Biochemist: Which surface does this 91-residue minibinder cover on its target, an AbiV family abortive infection protein from Actinomycetes?

Target: MIDDDLSALRSQMCHLSADWLADAGDSLWVSAWVTQDDDVEAVALVTQMVGQLGQEAAGAFDRQRWYAATALTRQIVEVHYLMAVFRDDASQRGRWLSASTNRIEKSFRPGQMRKAGRFRLSEYKQHCSWGGHPNPSARWLLPNHTGKVDPSIFVADLGMHLMETVDLLGAVLQTIPSAAGLAESLPPQGDLPDTYRRWRARDPLSGRVKTPDSPADR

Starting binder: LKELVERFIDFLQVQGGLYGRPKIIELAQKFSRFLGEQAELEGDEASLRLHASVEAAVDKFARAAANANPEELARLIDQLAEDLKEVLRRA

Predicted complex (target, then binder):
């Protein structure tokens, strides 16, 4: 069935990107350790977080644990926003790394990070509804409902957030002076770039383009 | 460059046991490549020799560890740390 082939491609995108992020995060952690660079450490931790969350979310989707997977995706969205903050403002890397719990809650609020990175409000609100705080709008992700909601949009959404985080990592590393050679020490992406191109070409759910008239900023 | 190697020895001793076999081999190889990029930036013969010696020790570790069980892996990680200390001593 054509839907089965496309479902496999979506899952592959999530797994390849999450696996690469986890591997890249571990490599960056070693680099942070040996260079003693706080910027590299902050980026390593965030990359490890998104990699681990992405691996578990992709696995949860594969096991049809849709609510659990979207709850993890909600956390991935926040990590994705944080990586964009690190791209746009180098001073935030050390600030985040040294922050107390109270500082994190005050200075790194998801809504503020979303605005700073110009991420869509409507998309953020949807993640909150499906996987944030418990509410009945998540009922379609639970096993007591059958066939009503196609999970494909949630899997595609995970894949997009992971791939955008992959791209952000590359951009962030270019802004770190001590990162000379870090890009070459990252794990190879393997099949990821080709699989991403195939996915974008075949899947109408992939790569939703933010337009100048997008309602996300309302 | 010697300081980077010293810190990687410390990493192996403090963190090395937290990883499974394929990951720790990969991380050691990534360190060697990173050190190589730094040695090329320095450009002097001592830095290039240091990297070559580290690469040899990491390659030896990777070959020995390829099929190691957890107990063998722990010993091989310790041996890599000792081999790297010897590389530093000779440099």
């Amino acid at each position: 069935m054509i839907d089965d082939d496309l479902s496999a491609l979506r899952s592959q995108m999530c797994h390849l990107s999450a696996d690469w992020l986890a591997d890249a995060g571990d490599s960056l952690w070693v680099s942070a350790w040996v260079t003693q660079d706080d910027d590299v450490e902050a980026v390593a931790l965030v990359t490890q977080m998104v990699g681990q969350l992405g691996q578990e979310a992709a696995g949860a989707f594969d096991r049809q644990r849709w609510y659990a997977a979207t709850a993890l995706t909600r956390q991935i969205v926040e990590v994705h926003y944080l990586m964009a903050v690190f791209r746009d403002d180098a001073s935030q890397r050390g600030r985040w790394l040294s922050a107390s719990t109270n500082r994190i809650e005050k200075s790194f609020r998801p809504g503020q990070m979303r605005k700073a990175g110009r991420f869509r409000l409507s998309e953020y609100k949807q993640h909150c509804s499906w996987g944030g705080h418990p509410n009945p709008s998540a009922r379609w992700l639970l096993p007591n409902h059958t066939g009503k909601v196609d999970p494909s949009i949630f899997v595609a959404d995970l894949g997009m957030h992971l791939m955008e985080t992959v791209d952000l990592l590359g951009a962030v590393l270019q802004t770190i002076p001590s990162a000379a050679g870090l890009a070459e020490s990252l794990p190879p992406q393997g099949d990821l770039p080709d699989t991403y191109r195939r996915w974008r070409a075949r899947d109408p759910l992939s790569g939703r383009v933010k337009t100048p008239d997008s309602p996300a900023d309302r | 460059l010697k300081e980077l190697v010293e810190r990687f020895i410390d990493f192996l001793q403090v963190q090395g046991g937290l990883y499974g076999r394929p990951k720790i081999i990969e991380l050691a190889q990534k360190f060697s490549r990173f050190l190589g990029e730094q040695a090329e930036l320095e450009g002097d013969e001592a830095s290039l020799r240091l990297h070559a010696s580290v690469e040899a020790a990491v390659d030896k570790f990777a070959r020995a560890a390829a099929n190691a069980n957890p107990e063998e892996l722990a010993r091989l990680i310790d041996q890599l740390a000792e081999d790297l200390k010897e590389v530093l001593r000779r440099a």

Structural biologist: Its first two helices cover a target helix, acidic at D23 and D26 and hydrophobic at W29, V30, W33 and V34, plus the neighbouring stretch from A180 to P187. All structures and binding effects here come from computation, not measurement.

Biochemist: The starting binder is the current lead. If a design with L4F and F11V were built, would it bind better?

Structural biologist: Probably not; it is predicted to fall short. In the binder's first helix, F4 keeps leucine's contacts with target V34 and T35, while the smaller V11 retains target W33 but loses V30. Binder R7 and D10 also lose hydrogen bonds to that tryptophan. Either edit could be responsible.

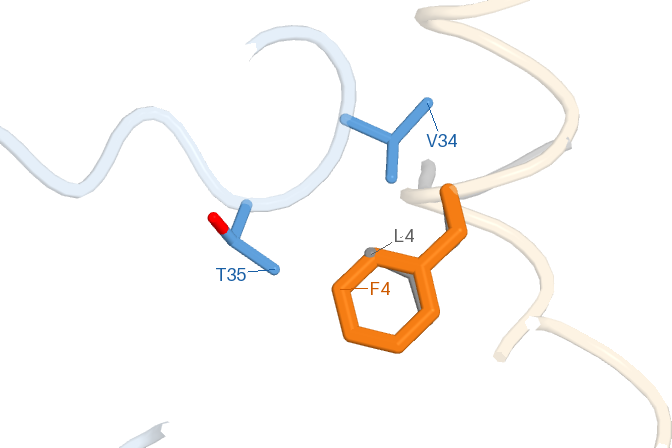
L4F beside target V34 and T35, with the old side chain gray, the new one orange and target residues blue. These views use one predicted model apiece and draw its polar contacts as dashes; the text goes by what most predictions agree on, which may be fewer bonds.

Biochemist: Is the L27I design predicted to be the better binder?

Structural biologist: No, it is predicted worse. Binder L27, in the second helix, rests against target D26 and V30; isoleucine keeps only V30. Branching nearer the backbone may fit less well here.

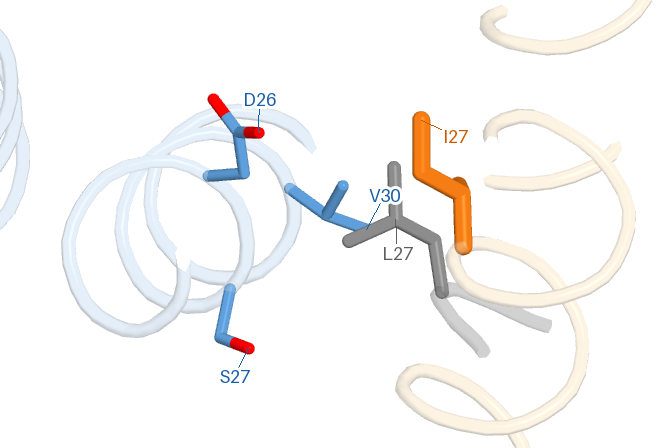
L27I beside target D26, S27 and V30.

Biochemist: In which direction do L4H and L27I together push binding?

Structural biologist: Sharply downward in the prediction, with no reliable placement on the target. Since L27I alone costs less, polar histidine probably adds harm where binder L4 meets target V34 and T35.

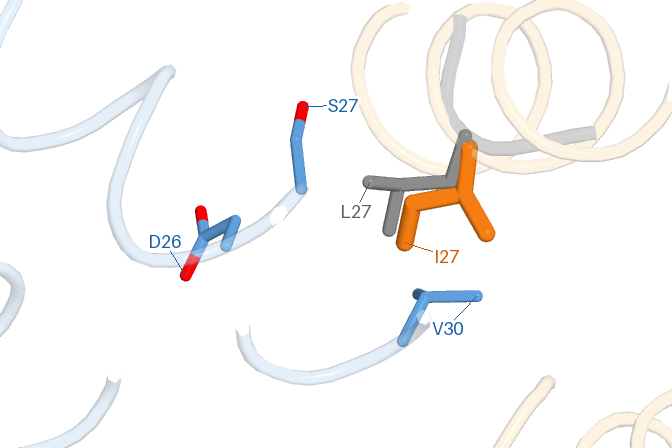
L27I, laid onto the earlier design's pose, near target D26, S27 and V30.

Biochemist: Does K23R reduce affinity?

Structural biologist: Yes, predicted affinity falls steeply. Binder K23, in the second helix, forms salt bridges with target D23 and D26. Arginine keeps the charge, so its shape may be the trouble, but the complex is too uncertain to tell.

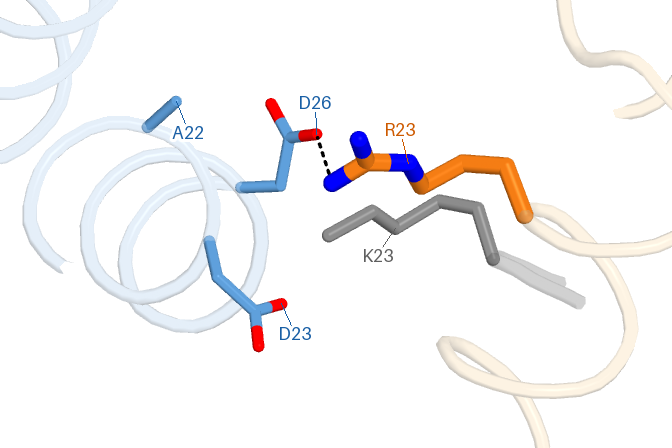
K23R near target A22, D23 and D26.

Biochemist: Do F8A and L41F weaken binding?

Structural biologist: Yes, modelled binding is far weaker, with no dependable pose. Binder F8, in the first helix, lies against target V30 and V34, whereas binder L41, in the second, only grazes target A180. Losing the ring seems the likelier cause, though neither edit is isolated.

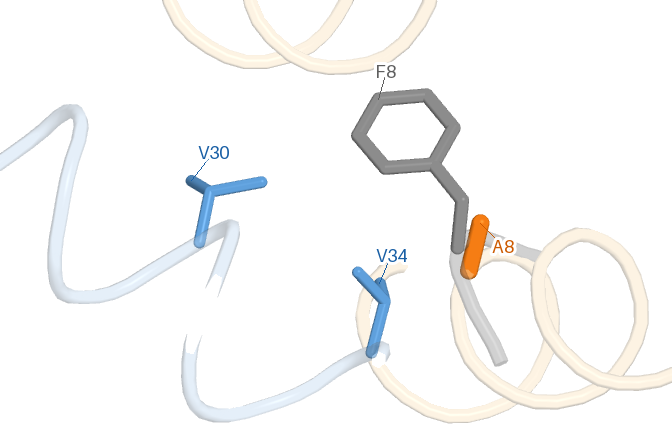
F8A beside target V30 and V34.

Biochemist: Is a design with R7V and F8A worse than the current lead?

Structural biologist: Yes, it is predicted far worse, and its placement is unresolved. Binder R7 hydrogen-bonds with target W33 and the V34 backbone and touches Q36. Valine may disturb that, but the missing ring at binder position 8 could be enough.

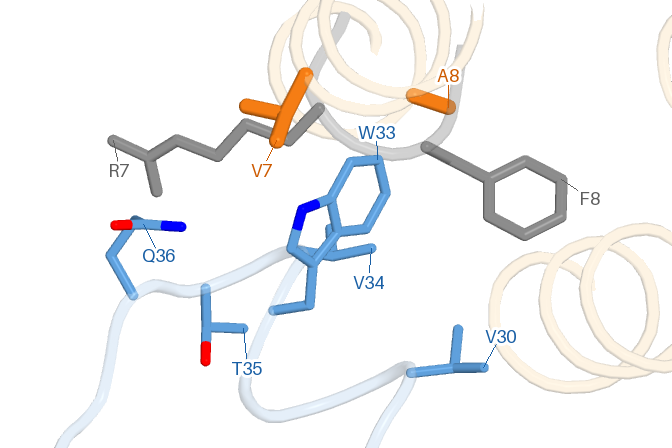
R7V and F8A near target V30, W33, V34 and Q36.

Biochemist: Would a design with R7N and E26R beat the current lead?

Structural biologist: Probably not; they are predicted about even. Binder N7 keeps both hydrogen bonds but loses target Q36. In the second helix, E26R replaces a like-charge pairing with a salt bridge to target D23. A loss and a gain may cancel, and neither edit is kept.

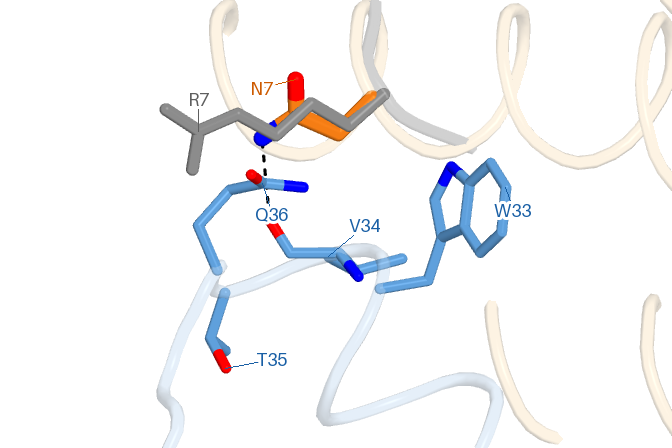
R7N beside target W33, V34, T35 and Q36.

Biochemist: Is the F8L design predicted to bind better?

Structural biologist: No, it is predicted far worse, without a trustworthy pose. Leucine is still hydrophobic, which suggests that target V30 and V34 need the size or flat face of phenylalanine.

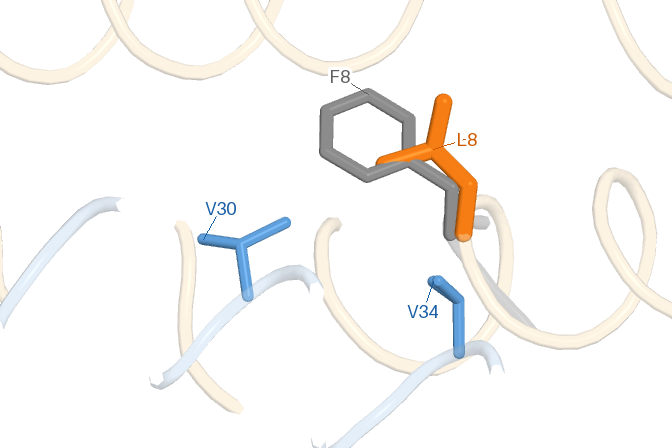
F8L beside target V30 and V34.

Biochemist: Which way do K23N and E26F push binding?

Structural biologist: Downward, by prediction. Neutral asparagine cannot replace binder K23's salt bridges to target D23 and D26, which may outweigh removing binder E26's repulsion. The new contacts can't be read with confidence.

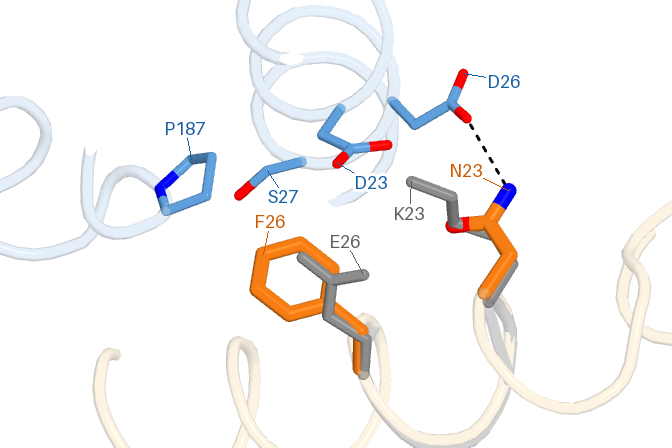
K23N and E26F near target D23, D26, S27 and P187.

Biochemist: Do K23Q and F34Y reduce affinity?

Structural biologist: Yes, computed affinity drops greatly. K23Q removes the charge facing the target's aspartates, and F34Y adds a hydroxyl where the second helix meets target T35 and L182. With no settled pose, I can't divide the blame.

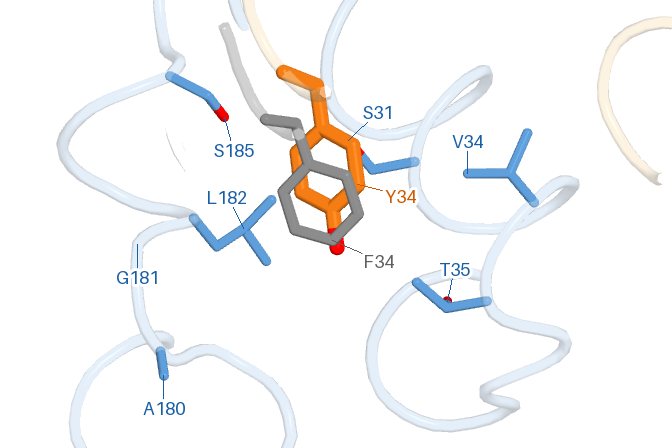
F34Y near target V34, T35, L182 and S185.

Biochemist: Does D10M weaken binding?

Structural biologist: Yes, it is expected to, severely. Binder D10, in the first helix, touches target W33 and hydrogen-bonds to it. Methionine is a poor acceptor, a plausible cause, although its own position is uncertain.

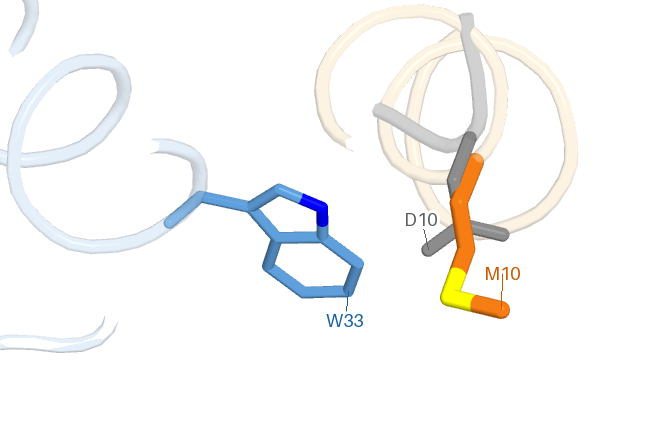
D10M beside target W33.

Biochemist: Is the E26L design worse at binding than the current lead?

Structural biologist: No, it is predicted far better and becomes the current lead. Binder E26 holds a negative charge near target D23; leucine instead nestles against target D23 and P187. Binder L27 and K30 also gain contact with target S27, and binder R33 with target S185. Relieved repulsion and added packing probably both help.

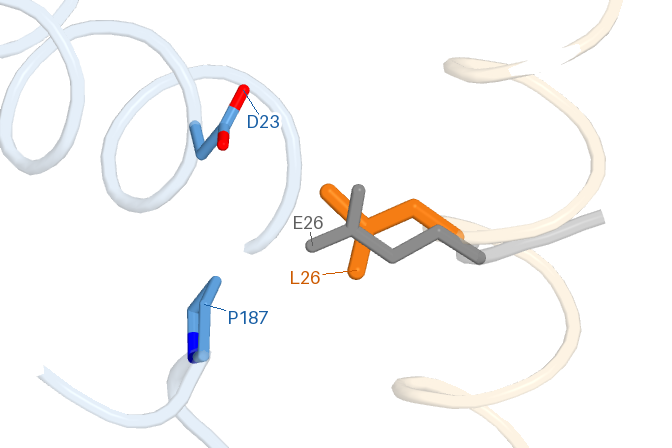
E26L beside target D23 and P187.

Biochemist: If Q15V and L27Q were added, would that beat the current lead?

Structural biologist: Probably not; it is predicted to fall far short, with no clear docking arrangement. Valine cannot reproduce the hydrogen bond from binder Q15, in the first helix, to target W29. L27Q puts a polar group where leucine covers target D26, S27 and V30. Either could hurt.

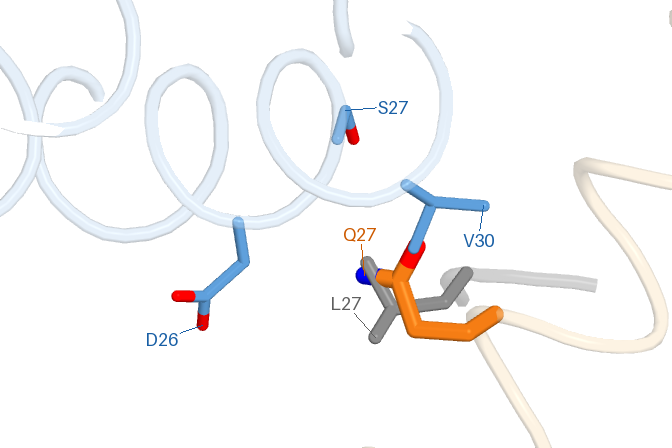
L27Q beside target D26, S27 and V30.

Biochemist: Is Q15K predicted to make a better binder?

Structural biologist: No, a worse one is predicted. Lysine still touches target W33 but loses the hydrogen bond to W29. Binder Y19 picks one up, apparently without compensating, as binder D10 loses its bond to target W33 and binder K23 its bridge to target D23.

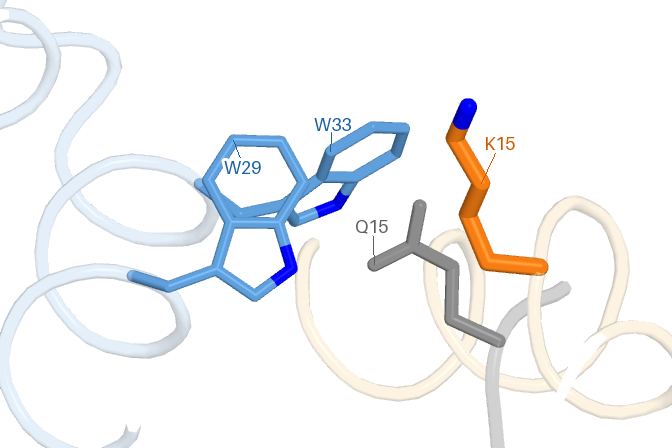
Q15K beside target W29 and W33.

Biochemist: In which direction do K30F and L73V push binding?

Structural biologist: Strongly upward in the prediction, making this the current lead. In the second helix, binder K30 touches target S27, L186 and P187. Phenylalanine gives up P187 but adds target V30, S31, L182 and S185, spanning both target segments. Binder position 73, in the fourth helix, has no lasting target contact either way, so K30F is the likelier contributor, though it isn't isolated.

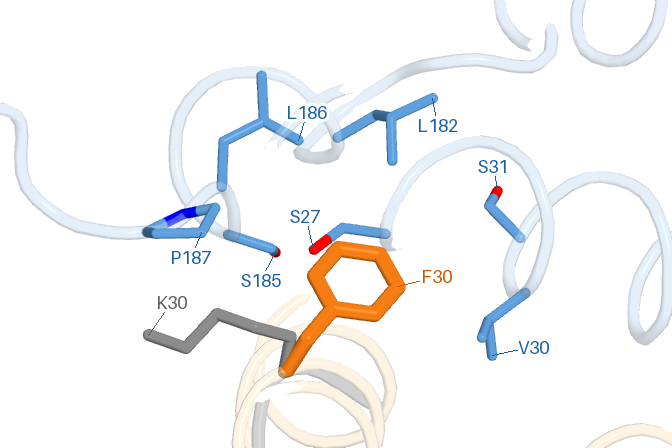
K30F among target S27, V30, S31, L182, S185, L186 and P187.

Biochemist: Do L27S and F30Y reduce affinity?

Structural biologist: Yes, predicted affinity decreases. Serine only brushes target V30, giving up leucine's packing there and on target D26 and S27. Tyrosine gains a hydrogen bond to target S31 but loses L182. The new bond apparently doesn't repay the lost packing.

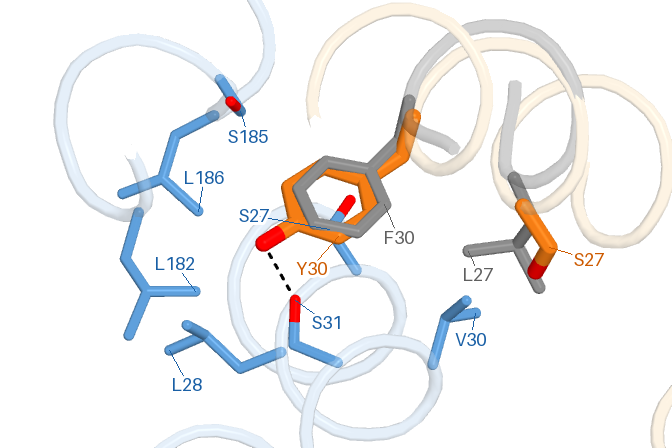
L27S and F30Y near target S27, V30, S31 and L182.

Biochemist: Which design ranks best overall?

Structural biologist: The one carrying E26L, K30F and L73V, predicted to bind far better than the start.

Its sequence: LKELVERFIDFLQVQGGLYGRPKIILLAQFFSRFLGEQAELEGDEASLRLHASVEAAVDKFARAAANANPEEVARLIDQLAEDLKEVLRRA

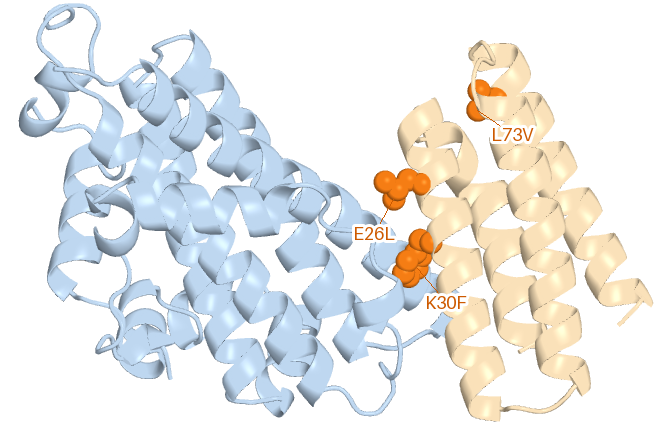
The whole final complex, with the target pale blue, the binder pale orange and the side chains changed by E26L, K30F and L73V as orange spheres.

Biochemist: So what does this target want from a binder?

Structural biologist: The predictions favor a hydrophobic centre with specific polar partners around it. On the binder's first helix, L4 and the rings of F8 and F11 cover the patch around target V30 and V34, while binder R7, D10 and Q15 supply hydrogen bonds, notably to target W29 and W33.

On the second helix, they favor lysine at 23 facing the target's aspartates, leucines at 26 and 27, and phenylalanines at 30 and 34 reaching target L182. They argue against an acid at binder position 26, a smaller side chain at 8, methionine at 10 and lysine at 15. Even conservative edits deserve caution, since K23R, F8L and L27I each lower predicted binding on their own.